The target is the E9imm peptide.

Target sequence: MVDAAGVGRSEAVVLVQRIMDADYAAGSEADGWLDTLEGTLGCPSGYLSDLIFWPADGELSADEVVEKALAYRPVAL

Starting minibinder sequence: SSLYEHIFRRLREYFEQYLSEDDVDEVMEELRRVQERLAAKGPMSARKMRLFIKYAKEIVVAVRGGVDVEEAAEVVERALQ

Folding the sequences together gives this model.
Amino acid sequence: MVDAAGVGRSEAVVLVQRIMDADYAAGSEADGWLDTLEGTLGCPSGYLSDLIFWPADGELSADEVVEKALAYRPVAL
Amino acid sequence: SSLYEHIFRRLREYFEQYLSEDDVDEVMEELRRVQERLAAKGPMSARKMRLFIKYAKEIVVAVRGGVDVEEAAEVVERALQ
């Protein structure tokens, strides 16, 4: 059965790793993966890009990126 | 959003802290051209993109020391080719 909430955690790690390794032919593939990840992990646009390319505390593994994204605390409404 | 659009927004914010608006505009234009030329040879890995960001940030020191923006950007490109 397809999960309507998106990818699971292990699948998210795979997608992040693919982005990190540039394991795609075109940037549009990576953009699609980022959109899926943002929706699945519940983090705002740009948050994953910062963790991957602009880390505050040094380079993160794909697993650490997903863990930090899941720990994101959205603005209360 | 595009893979790189957020990174360039962060770079602009960084340069705005240290450089005049005219210099920021020129730096951003030159860096986009460099990134496009590097990416034309194949997608950039996270390690290579992080190096691009690192060298791009060093442009501040070069420009404040009197190096032309165009020349500073060429150094970034050569370091990553």
């Amino acid at each position: 059965m397809v999960d309507a909430a998106g990818v699971g955690r292990s699948e998210a790690v795979v997608l992040v790793q693919r982005i990190m390794d540039a394991d795609y032919a075109a940037g549009s593939e990576a953009d699609g993966w980022l959109d899926t990840l943002e929706g699945t992990l519940g983090c705002p646009s740009g948050y994953l890009s910062d963790l991957i390319f602009w880390p505050a505390d040094g380079e993160l593994s794909a697993d650490e990126v997903v863990e930090k994204a899941l720990a994101y605390r959205p603005v209360a409404l | 959003s595009s893979l790189y659009e957020h990174i360039f927004r962060r770079l602009r914010e960084y340069f705005e802290q240290y450089l005049s608006e005219d210099d920021v505009d020129e730096v951003m234009e030159e860096l986009r051209r460099v990134q496009e030329r590097l990416a034309a040879k194949g997608p950039m890995s996270a390690r290579k993109m992080r190096l691009f960001i690192k060298y791009a940030k060093e442009i501040v020191v070069a420009v404040r020391g009197g190096v032309d923006v165009e020349e500073a950007a060429e150094v970034v490109e050569r370091a990553l080719q």

Every structure and binding outcome described here is computed rather than measured.

In the starting design, which serves as the first parent sequence, the binder's Arg10 in helix 1 forms a salt bridge with target Asp50 and rests against target Trp54, while its loop residue Met44 grazes target Ala22 and Tyr24. Would isoleucine in place of Arg10, with alanine in place of Met44, tighten or loosen the grip on the target?

Result: Loosen it greatly, the prediction says. No reliable bound arrangement emerges, and the parent sequence stays. Isoleucine cannot pair with the negative charge of Asp50, a plausible cause, though this candidate does not separate the two edits.

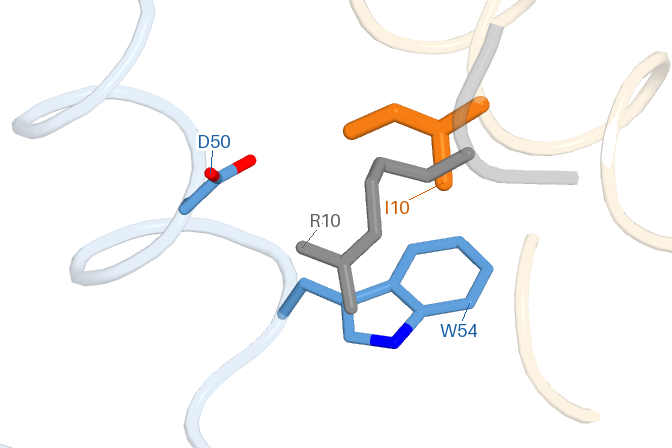
Isoleucine in place of binder Arg10, with the old side chain gray, the new one orange, and target Asp50 and Trp54 blue. Throughout, dashed lines are the polar contacts of just the one model drawn; the text follows the consensus of the predictions, so the two can differ.

The binder's Val69, in helix 4, makes no lasting contact with the target. How does a candidate with isoleucine in place of Val69 compare with the parent sequence in affinity?

Result: It matches the parent closely in predicted affinity and is not kept. Ile69 also stays off the target, which probably explains why its extra carbon matters little. Elsewhere, binder Ser2 gains hydrogen bonds to target Asp31 without evident benefit.

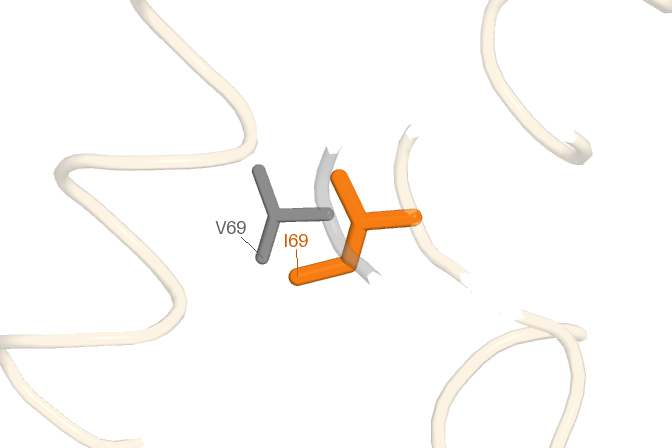
Isoleucine in place of binder Val69, with no target residue near enough to draw.

The binder's Leu11 in helix 1 and Lys57 in helix 3 both lean on target Trp54. What is the verdict on tryptophan in place of Leu11 together with isoleucine in place of Lys57: a help, a hindrance, or neither?

Result: A predicted hindrance, so both edits are dropped. The candidate cannot be placed on the target with confidence. A bulky tryptophan may crowd Trp54, but either edit could be responsible.

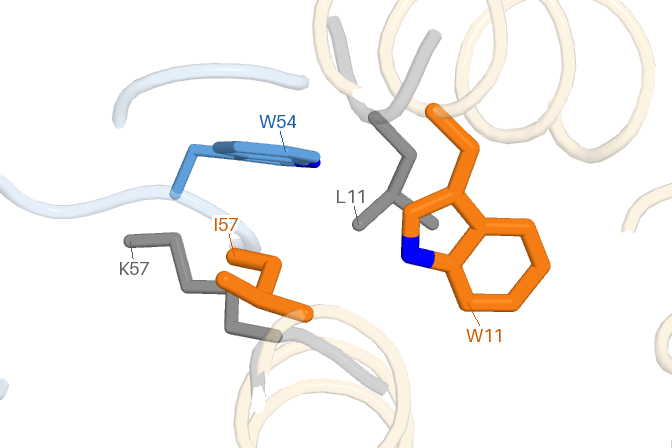
Tryptophan in place of binder Leu11 and isoleucine in place of binder Lys57, beside target Trp54.

From helix 3, the binder's Arg50 hydrogen-bonds to the backbone of target Ile52, lies against target Phe53, Pro55 and Glu59, and forms a salt bridge with that glutamate. Would lysine in place of Arg50 tighten or loosen the grip?

Result: Loosen it, as modelled, and arginine stays. Lys50 keeps the salt bridge and the Phe53 contact but loses the backbone hydrogen bond and the packing against Pro55 and Glu59. Positive charge alone therefore seems insufficient, and the fit against this target loop may matter more.

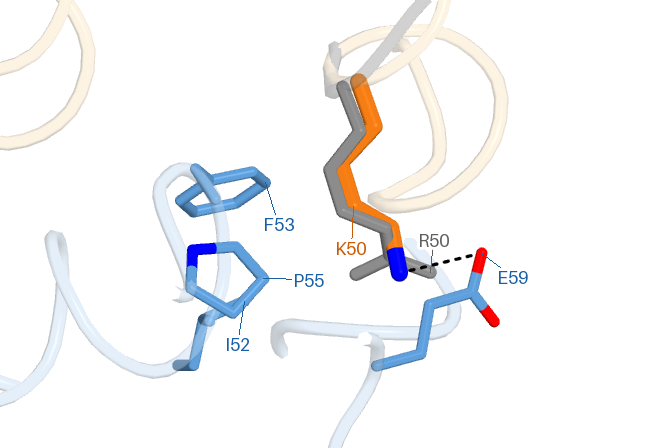
Lysine in place of binder Arg50, with target Ile52, Phe53, Pro55 and Glu59.

Binder Arg10 engages target Asp50 and Trp54, whereas binder Ser45, in a loop, only brushes target Met20 and Ala22. How does a candidate with leucine in place of Arg10 and histidine in place of Ser45 compare with the parent sequence?

Result: It falls short in predicted affinity and is set aside. Leu10 still touches Trp54 but forms no salt bridge, and His45 meets target Asp21. Binder His6 also stops packing against Asp50, and binder Pro43 leaves target Tyr24. The missing charge pair is a likely cause, though the histidine's share is unknown.

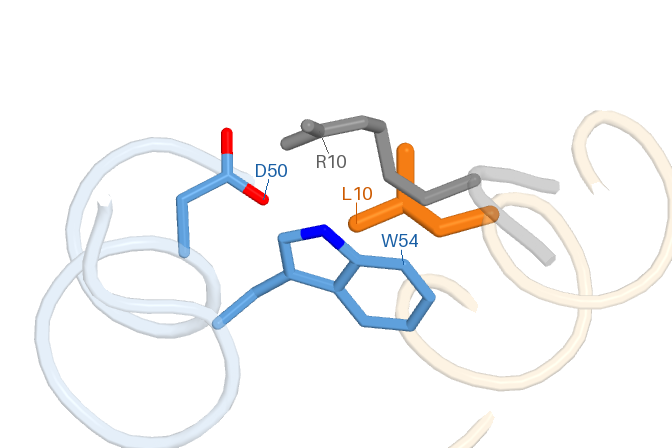
Leucine in place of binder Arg10, near target Asp50 and Trp54.

In helix 1, binder His6 nestles against target Gly46, Ser49 and Asp50, hydrogen-bonding to Asp50 and the Gly46 backbone. Binder Lys57 touches target Trp54. Is arginine in place of His6, with tryptophan in place of Lys57, a help, a hindrance, or neither?

Result: A hindrance to computed binding, and neither edit is retained. The modelling gives no trustworthy complex. Both replacements are larger and may fit poorly, but their effects cannot be told apart.

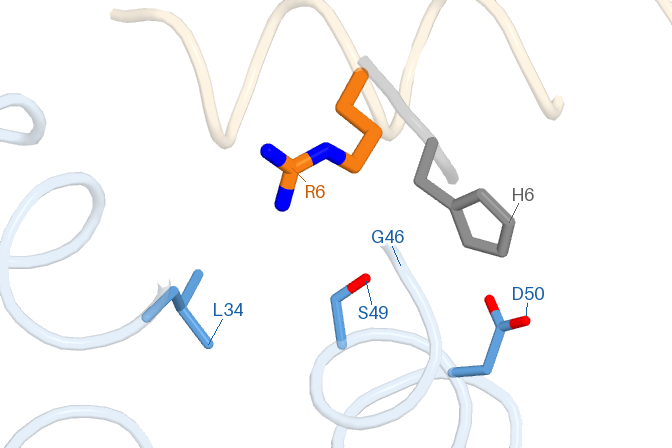
Arginine in place of binder His6, with target Leu34, Gly46, Ser49 and Asp50.

The binder's loop residue Met44 makes only glancing contact with target Ala22 and Tyr24. Would threonine in place of Met44 tighten or loosen the grip?

Result: Neither, likely: predicted binding is about the same, and the parent sequence stands. Thr44 skims the same residues, while binder Arg10 adds packing against target Asp50. Position 44 seems too peripheral for a smaller, more polar side chain to matter much.

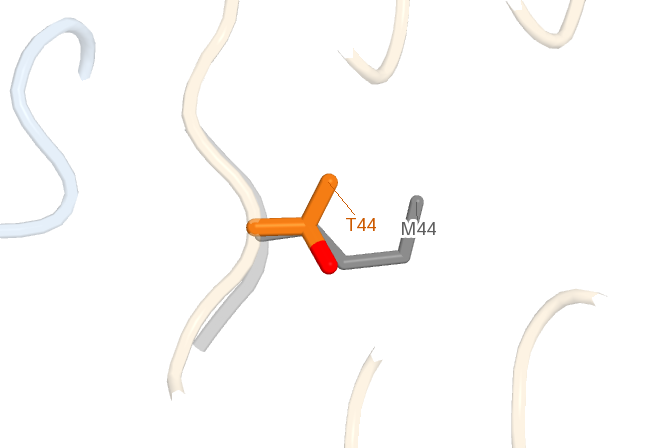
Threonine in place of binder Met44, with no target residue close enough to show.

Binder Arg10 pairs its charge with target Asp50 and lies along target Trp54. How does tyrosine in place of Arg10 measure up against the parent sequence?

Result: It falls far short in computed affinity and is discarded, with no dependable binding geometry. An aromatic ring could in principle sit against Trp54, but tyrosine is neutral and less flexible, so it probably cannot take over the pairing with Asp50.

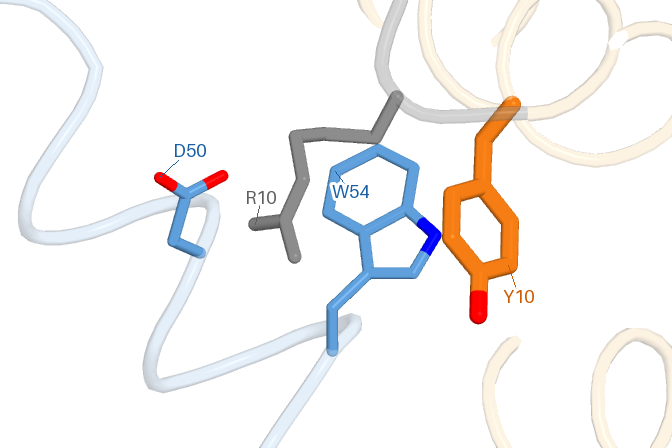
Tyrosine in place of binder Arg10, beside target Asp50 and Trp54.

In the binder's opening loop, Leu3 touches target Leu34 and Phe53, and its backbone hydrogen-bonds to target Asp31. What is the verdict on asparagine in place of Leu3: a help, a hindrance, or neither?

Result: Neither, really, according to the prediction, so the edit is not adopted. Asn3 preserves those contacts and adds a hydrogen bond to target Ser49. That bond may merely offset the cost of putting a polar amide against hydrophobic side chains.

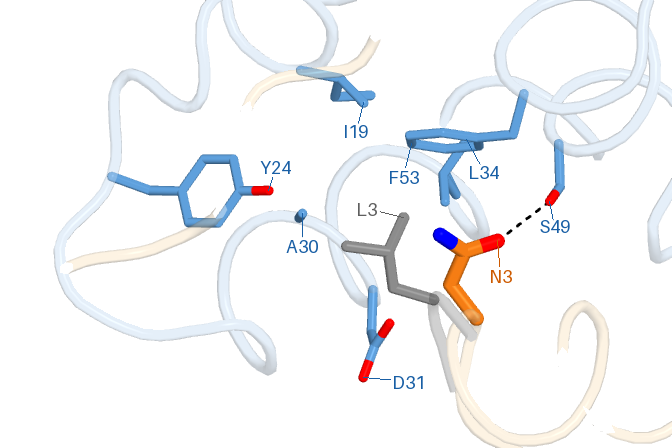
Asparagine in place of binder Leu3, among target residues including Asp31, Leu34, Ser49 and Phe53.

Binder Leu11 sits against the ring of target Trp54. Would phenylalanine in place of Leu11 tighten or loosen the grip?

Result: Neither, likely, as the computed binding hardly changes, and leucine remains. Phe11 still touches Trp54, although binder His6 loses its packing against target Asp50. A plain hydrocarbon ring appears to do much the same job as leucine here.

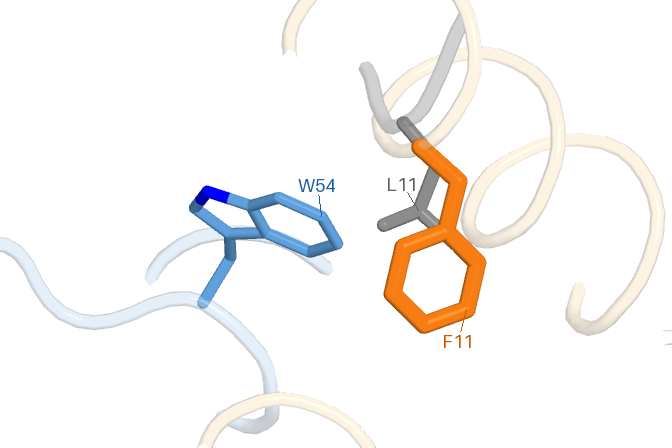
Phenylalanine in place of binder Leu11, next to target Trp54.

Binder Leu3 meets target Leu34 and Phe53 with its side chain and target Asp31 with its backbone. How does a candidate with isoleucine in place of Leu3 compare with the parent sequence?

Result: It outperforms the parent in predicted affinity and becomes the new parent sequence. Ile3 keeps the hydrophobic contacts but gives up the bond to Asp31, which binder Ser2 now engages through both backbone and side chain. Binder His6 loses its packing against target Asp50. The same Ser2 bonds bring no gain with the Val69 edit, so the contacts do not fully explain this outcome. Isoleucine's branching nearer the backbone may seat the loop better.

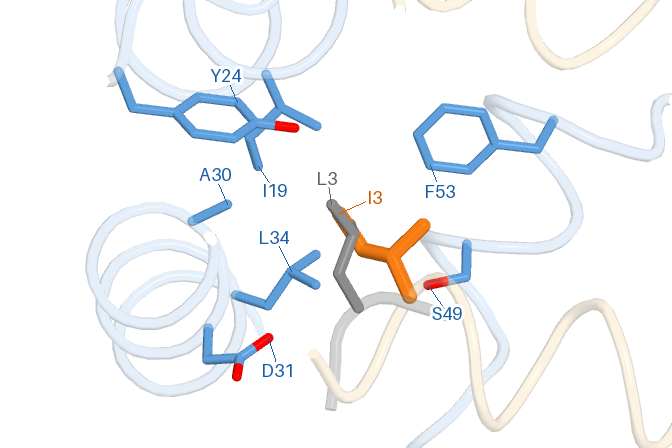
Isoleucine in place of binder Leu3, among target residues including Ala30, Asp31, Leu34 and Phe53.

In the parent sequence, now carrying Ile3, Leu11 touches target Trp54, and Arg50 reaches target Ile52, Phe53, Pro55 and Glu59. Is glycine in place of Leu11, with tryptophan in place of Arg50, a help, a hindrance, or neither?

Result: A large hindrance in the prediction, which finds no convincing complex, and both edits are rejected. Glycine removes a hydrophobic side chain and tends to destabilize helices, while tryptophan trades charge for bulk. Either change or both could account for the loss.

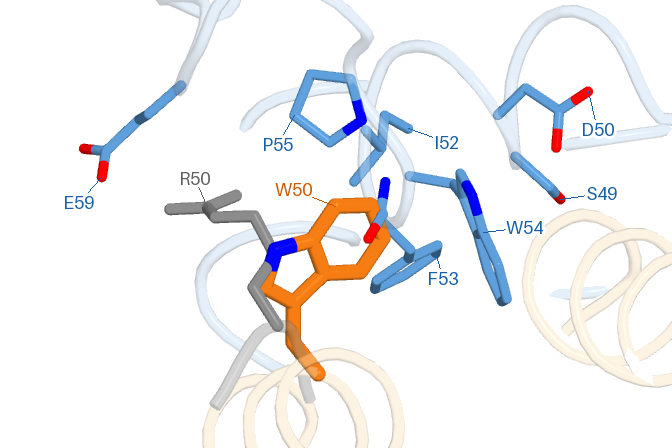
Tryptophan in place of binder Arg50, overlaid on the parent's bound arrangement, with target residues including Ile52, Phe53, Pro55 and Glu59.

Binder Arg10 still holds its salt bridge to target Asp50 and its contact with target Trp54. Would asparagine in place of Arg10 tighten or loosen the grip?

Result: Loosen it, by the computed comparison, so arginine is kept. Asn10 hydrogen-bonds to Asp50 and touches Trp54, while binder Ile7 loses its own contact with Trp54. A short neutral amide seems an incomplete substitute for a long, positively charged side chain.

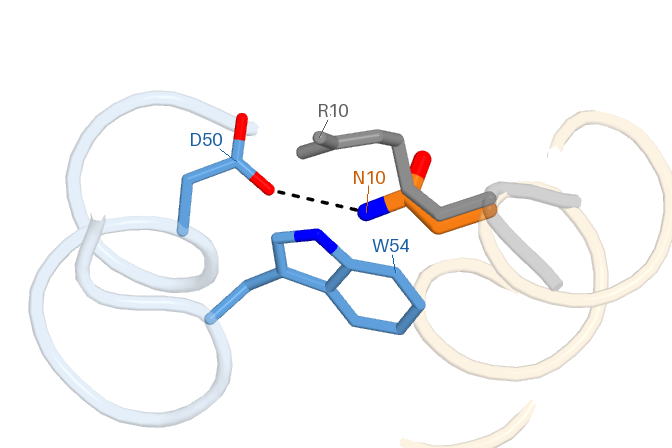
Asparagine in place of binder Arg10, with target Asp50 and Trp54.

In this parent sequence, His6 rests against target Gly46 and Ser49 and hydrogen-bonds to target Asp50. How does asparagine in place of His6 compare?

Result: It falls short in predicted affinity and goes no further. Asn6 hydrogen-bonds to Ser49 and Asp50 but lacks the ring's packing. The binder's opening loop also rearranges: Ser2 releases target Asp31, the Ile3 backbone bonds to it instead, and the Ser1 backbone bonds to target Asp35. Binder Ile7 leaves target Trp54. Histidine's shape probably contributes something that hydrogen bonding alone does not.

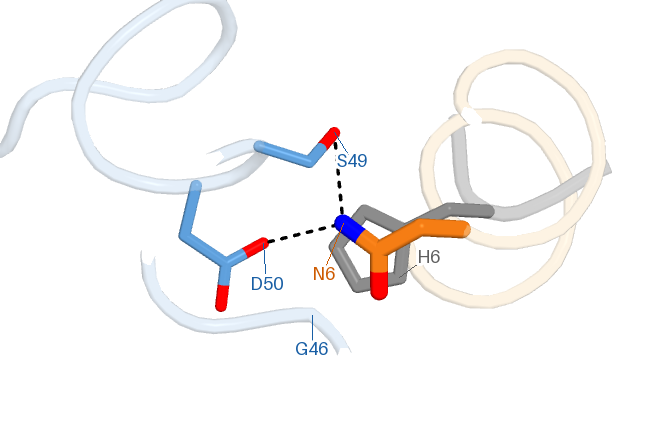
Asparagine in place of binder His6, beside target Gly46, Ser49 and Asp50.

Binder Leu11 offers a nonpolar surface to target Trp54. What is the verdict on tyrosine in place of Leu11: a help, a hindrance, or neither?

Result: A severe hindrance to predicted binding, and the parent sequence is unchanged. No reliable placement is found, so there are no contacts to interpret. Since phenylalanine is tolerated in the earlier parent, the added hydroxyl may be the problem, through crowding or burial without a partner.

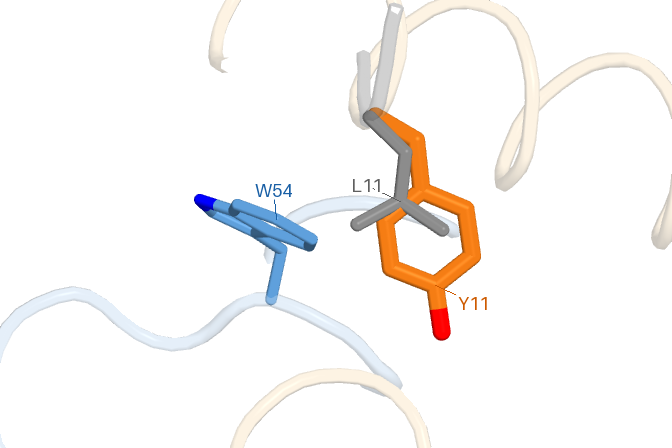
Tyrosine in place of binder Leu11, near target Trp54.

Binder Arg10 spans target Asp50 and Trp54. Would isoleucine in place of Arg10, this time as the only edit, tighten or loosen the grip?

Result: Loosen it sharply, as computed, and the edit is dropped. Again no credible complex forms, which suggests that this edit suffices to explain the earlier loss alongside Ala44. Isoleucine lacks both the charge and the reach that appear useful here.

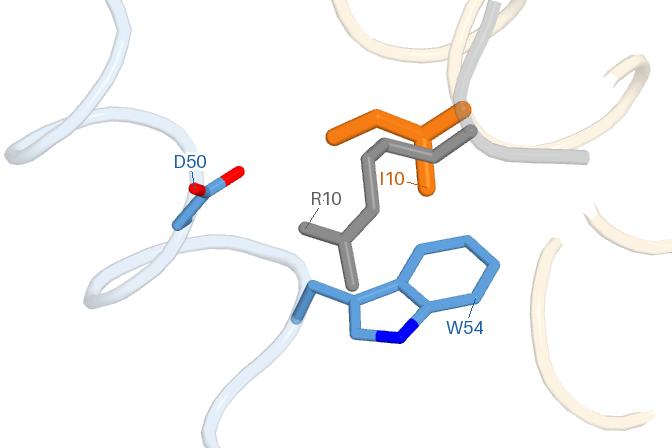
Isoleucine in place of binder Arg10, alongside target Asp50 and Trp54.

Ser1, at the binder's tip, touches target Gly27, and binder Arg10 contacts target Asp50 and Trp54. How does a candidate with glutamate in place of both Ser1 and Arg10 compare with the parent sequence?

Result: It falls far short in expected affinity and is not carried forward. Glu1 has no stable target contact. Glu10 still touches Trp54 but puts a negative charge near Asp50. Hydrogen bonding to target Asp31 also passes from binder Ser2 to the Ile3 backbone. Repulsion replacing a salt bridge is the likeliest explanation, though Glu1 may contribute.

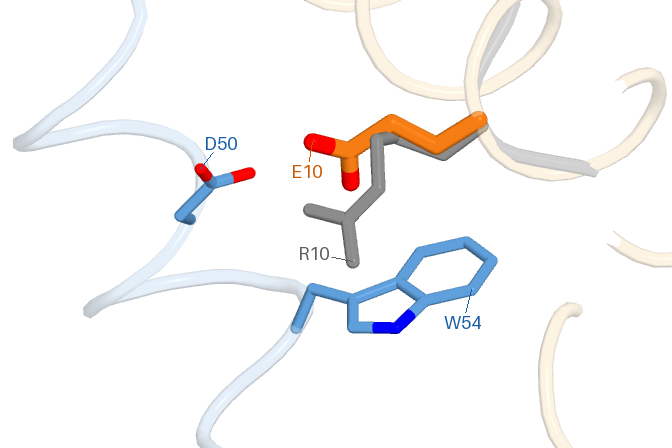
Glutamate in place of binder Arg10, with target Asp50 and Trp54.

Binder Arg50 bonds to the backbone of target Ile52, lies against target Phe53, Pro55 and Glu59, and pairs its charge with Glu59. Binder Lys57 touches target Trp54. Is histidine in place of Arg50, with leucine in place of Lys57, a help, a hindrance, or neither?

Result: A large help to predicted binding, and both edits join the parent sequence. His50 rests on Pro55 and hydrogen-bonds to Glu59, while Leu57 lies against Trp54. Binder Ile3 gains contact with target Ala30 and a backbone bond to target Asp31, binder Tyr4 meets Phe53, and binder Pro43 leaves target Tyr24. Leucine may suit the tryptophan ring better than charged lysine, and histidine preserves the Pro55 contact that Lys50 loses. Neither edit is tested alone, so the credit belongs to the pair.

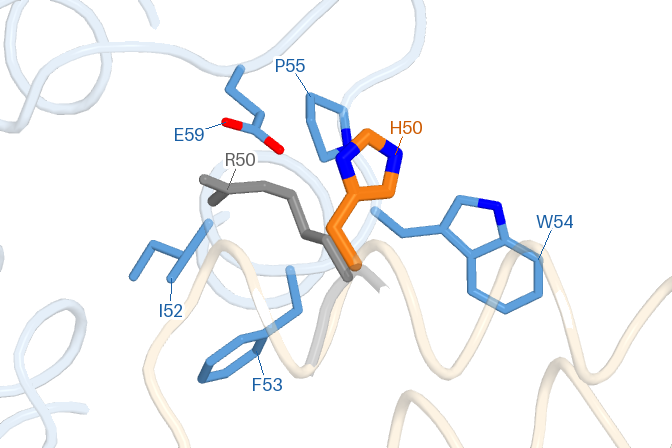
Histidine in place of binder Arg50, with target Ile52, Phe53, Trp54, Pro55 and Glu59.

The best design overall carries Ile3, His50 and Leu57. It is predicted to bind far better than the starting design, through a confidently modelled interface.

Final sequence: SSIYEHIFRRLREYFEQYLSEDDVDEVMEELRRVQERLAAKGPMSARKMHLFIKYALEIVVAVRGGVDVEEAAEVVERALQ

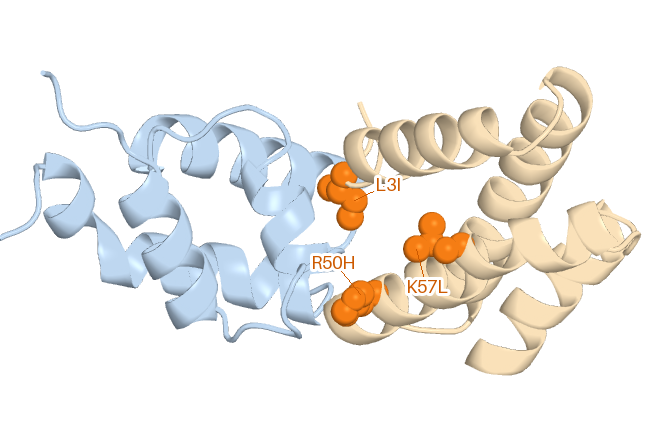
The whole final complex, with the target pale blue, the binder pale orange, and side chains that differ from the start as orange spheres.

What does this target want from a binder?

The predictions favor hydrophobic cover for target Phe53 and Trp54, supplied by binder Tyr4, Ile7, Leu11, Met49, Ile53 and Leu57. Beside that patch, they favor arginine at binder position 10 to pair with target Asp50, histidine at 6 for both packing and hydrogen bonding, and isoleucine at 3 against target Leu34. Histidine at 50 and leucine at 57 are favored together. In the final model, binder Arg47 forms the salt bridge to target Glu59 and binder Ala46 bonds backbone to backbone with target Met20, though neither position is varied.

The predictions disfavor every replacement tried for binder Arg10, whether hydrophobic, aromatic, neutral polar or acidic, along with asparagine at 6 and lysine at 50. Position 11 accepts leucine or phenylalanine but not tyrosine, and glycine and tryptophan there fare poorly in paired edits. The single edits at positions 44 and 69, at or beyond the edge of the interface, bring no predicted gain.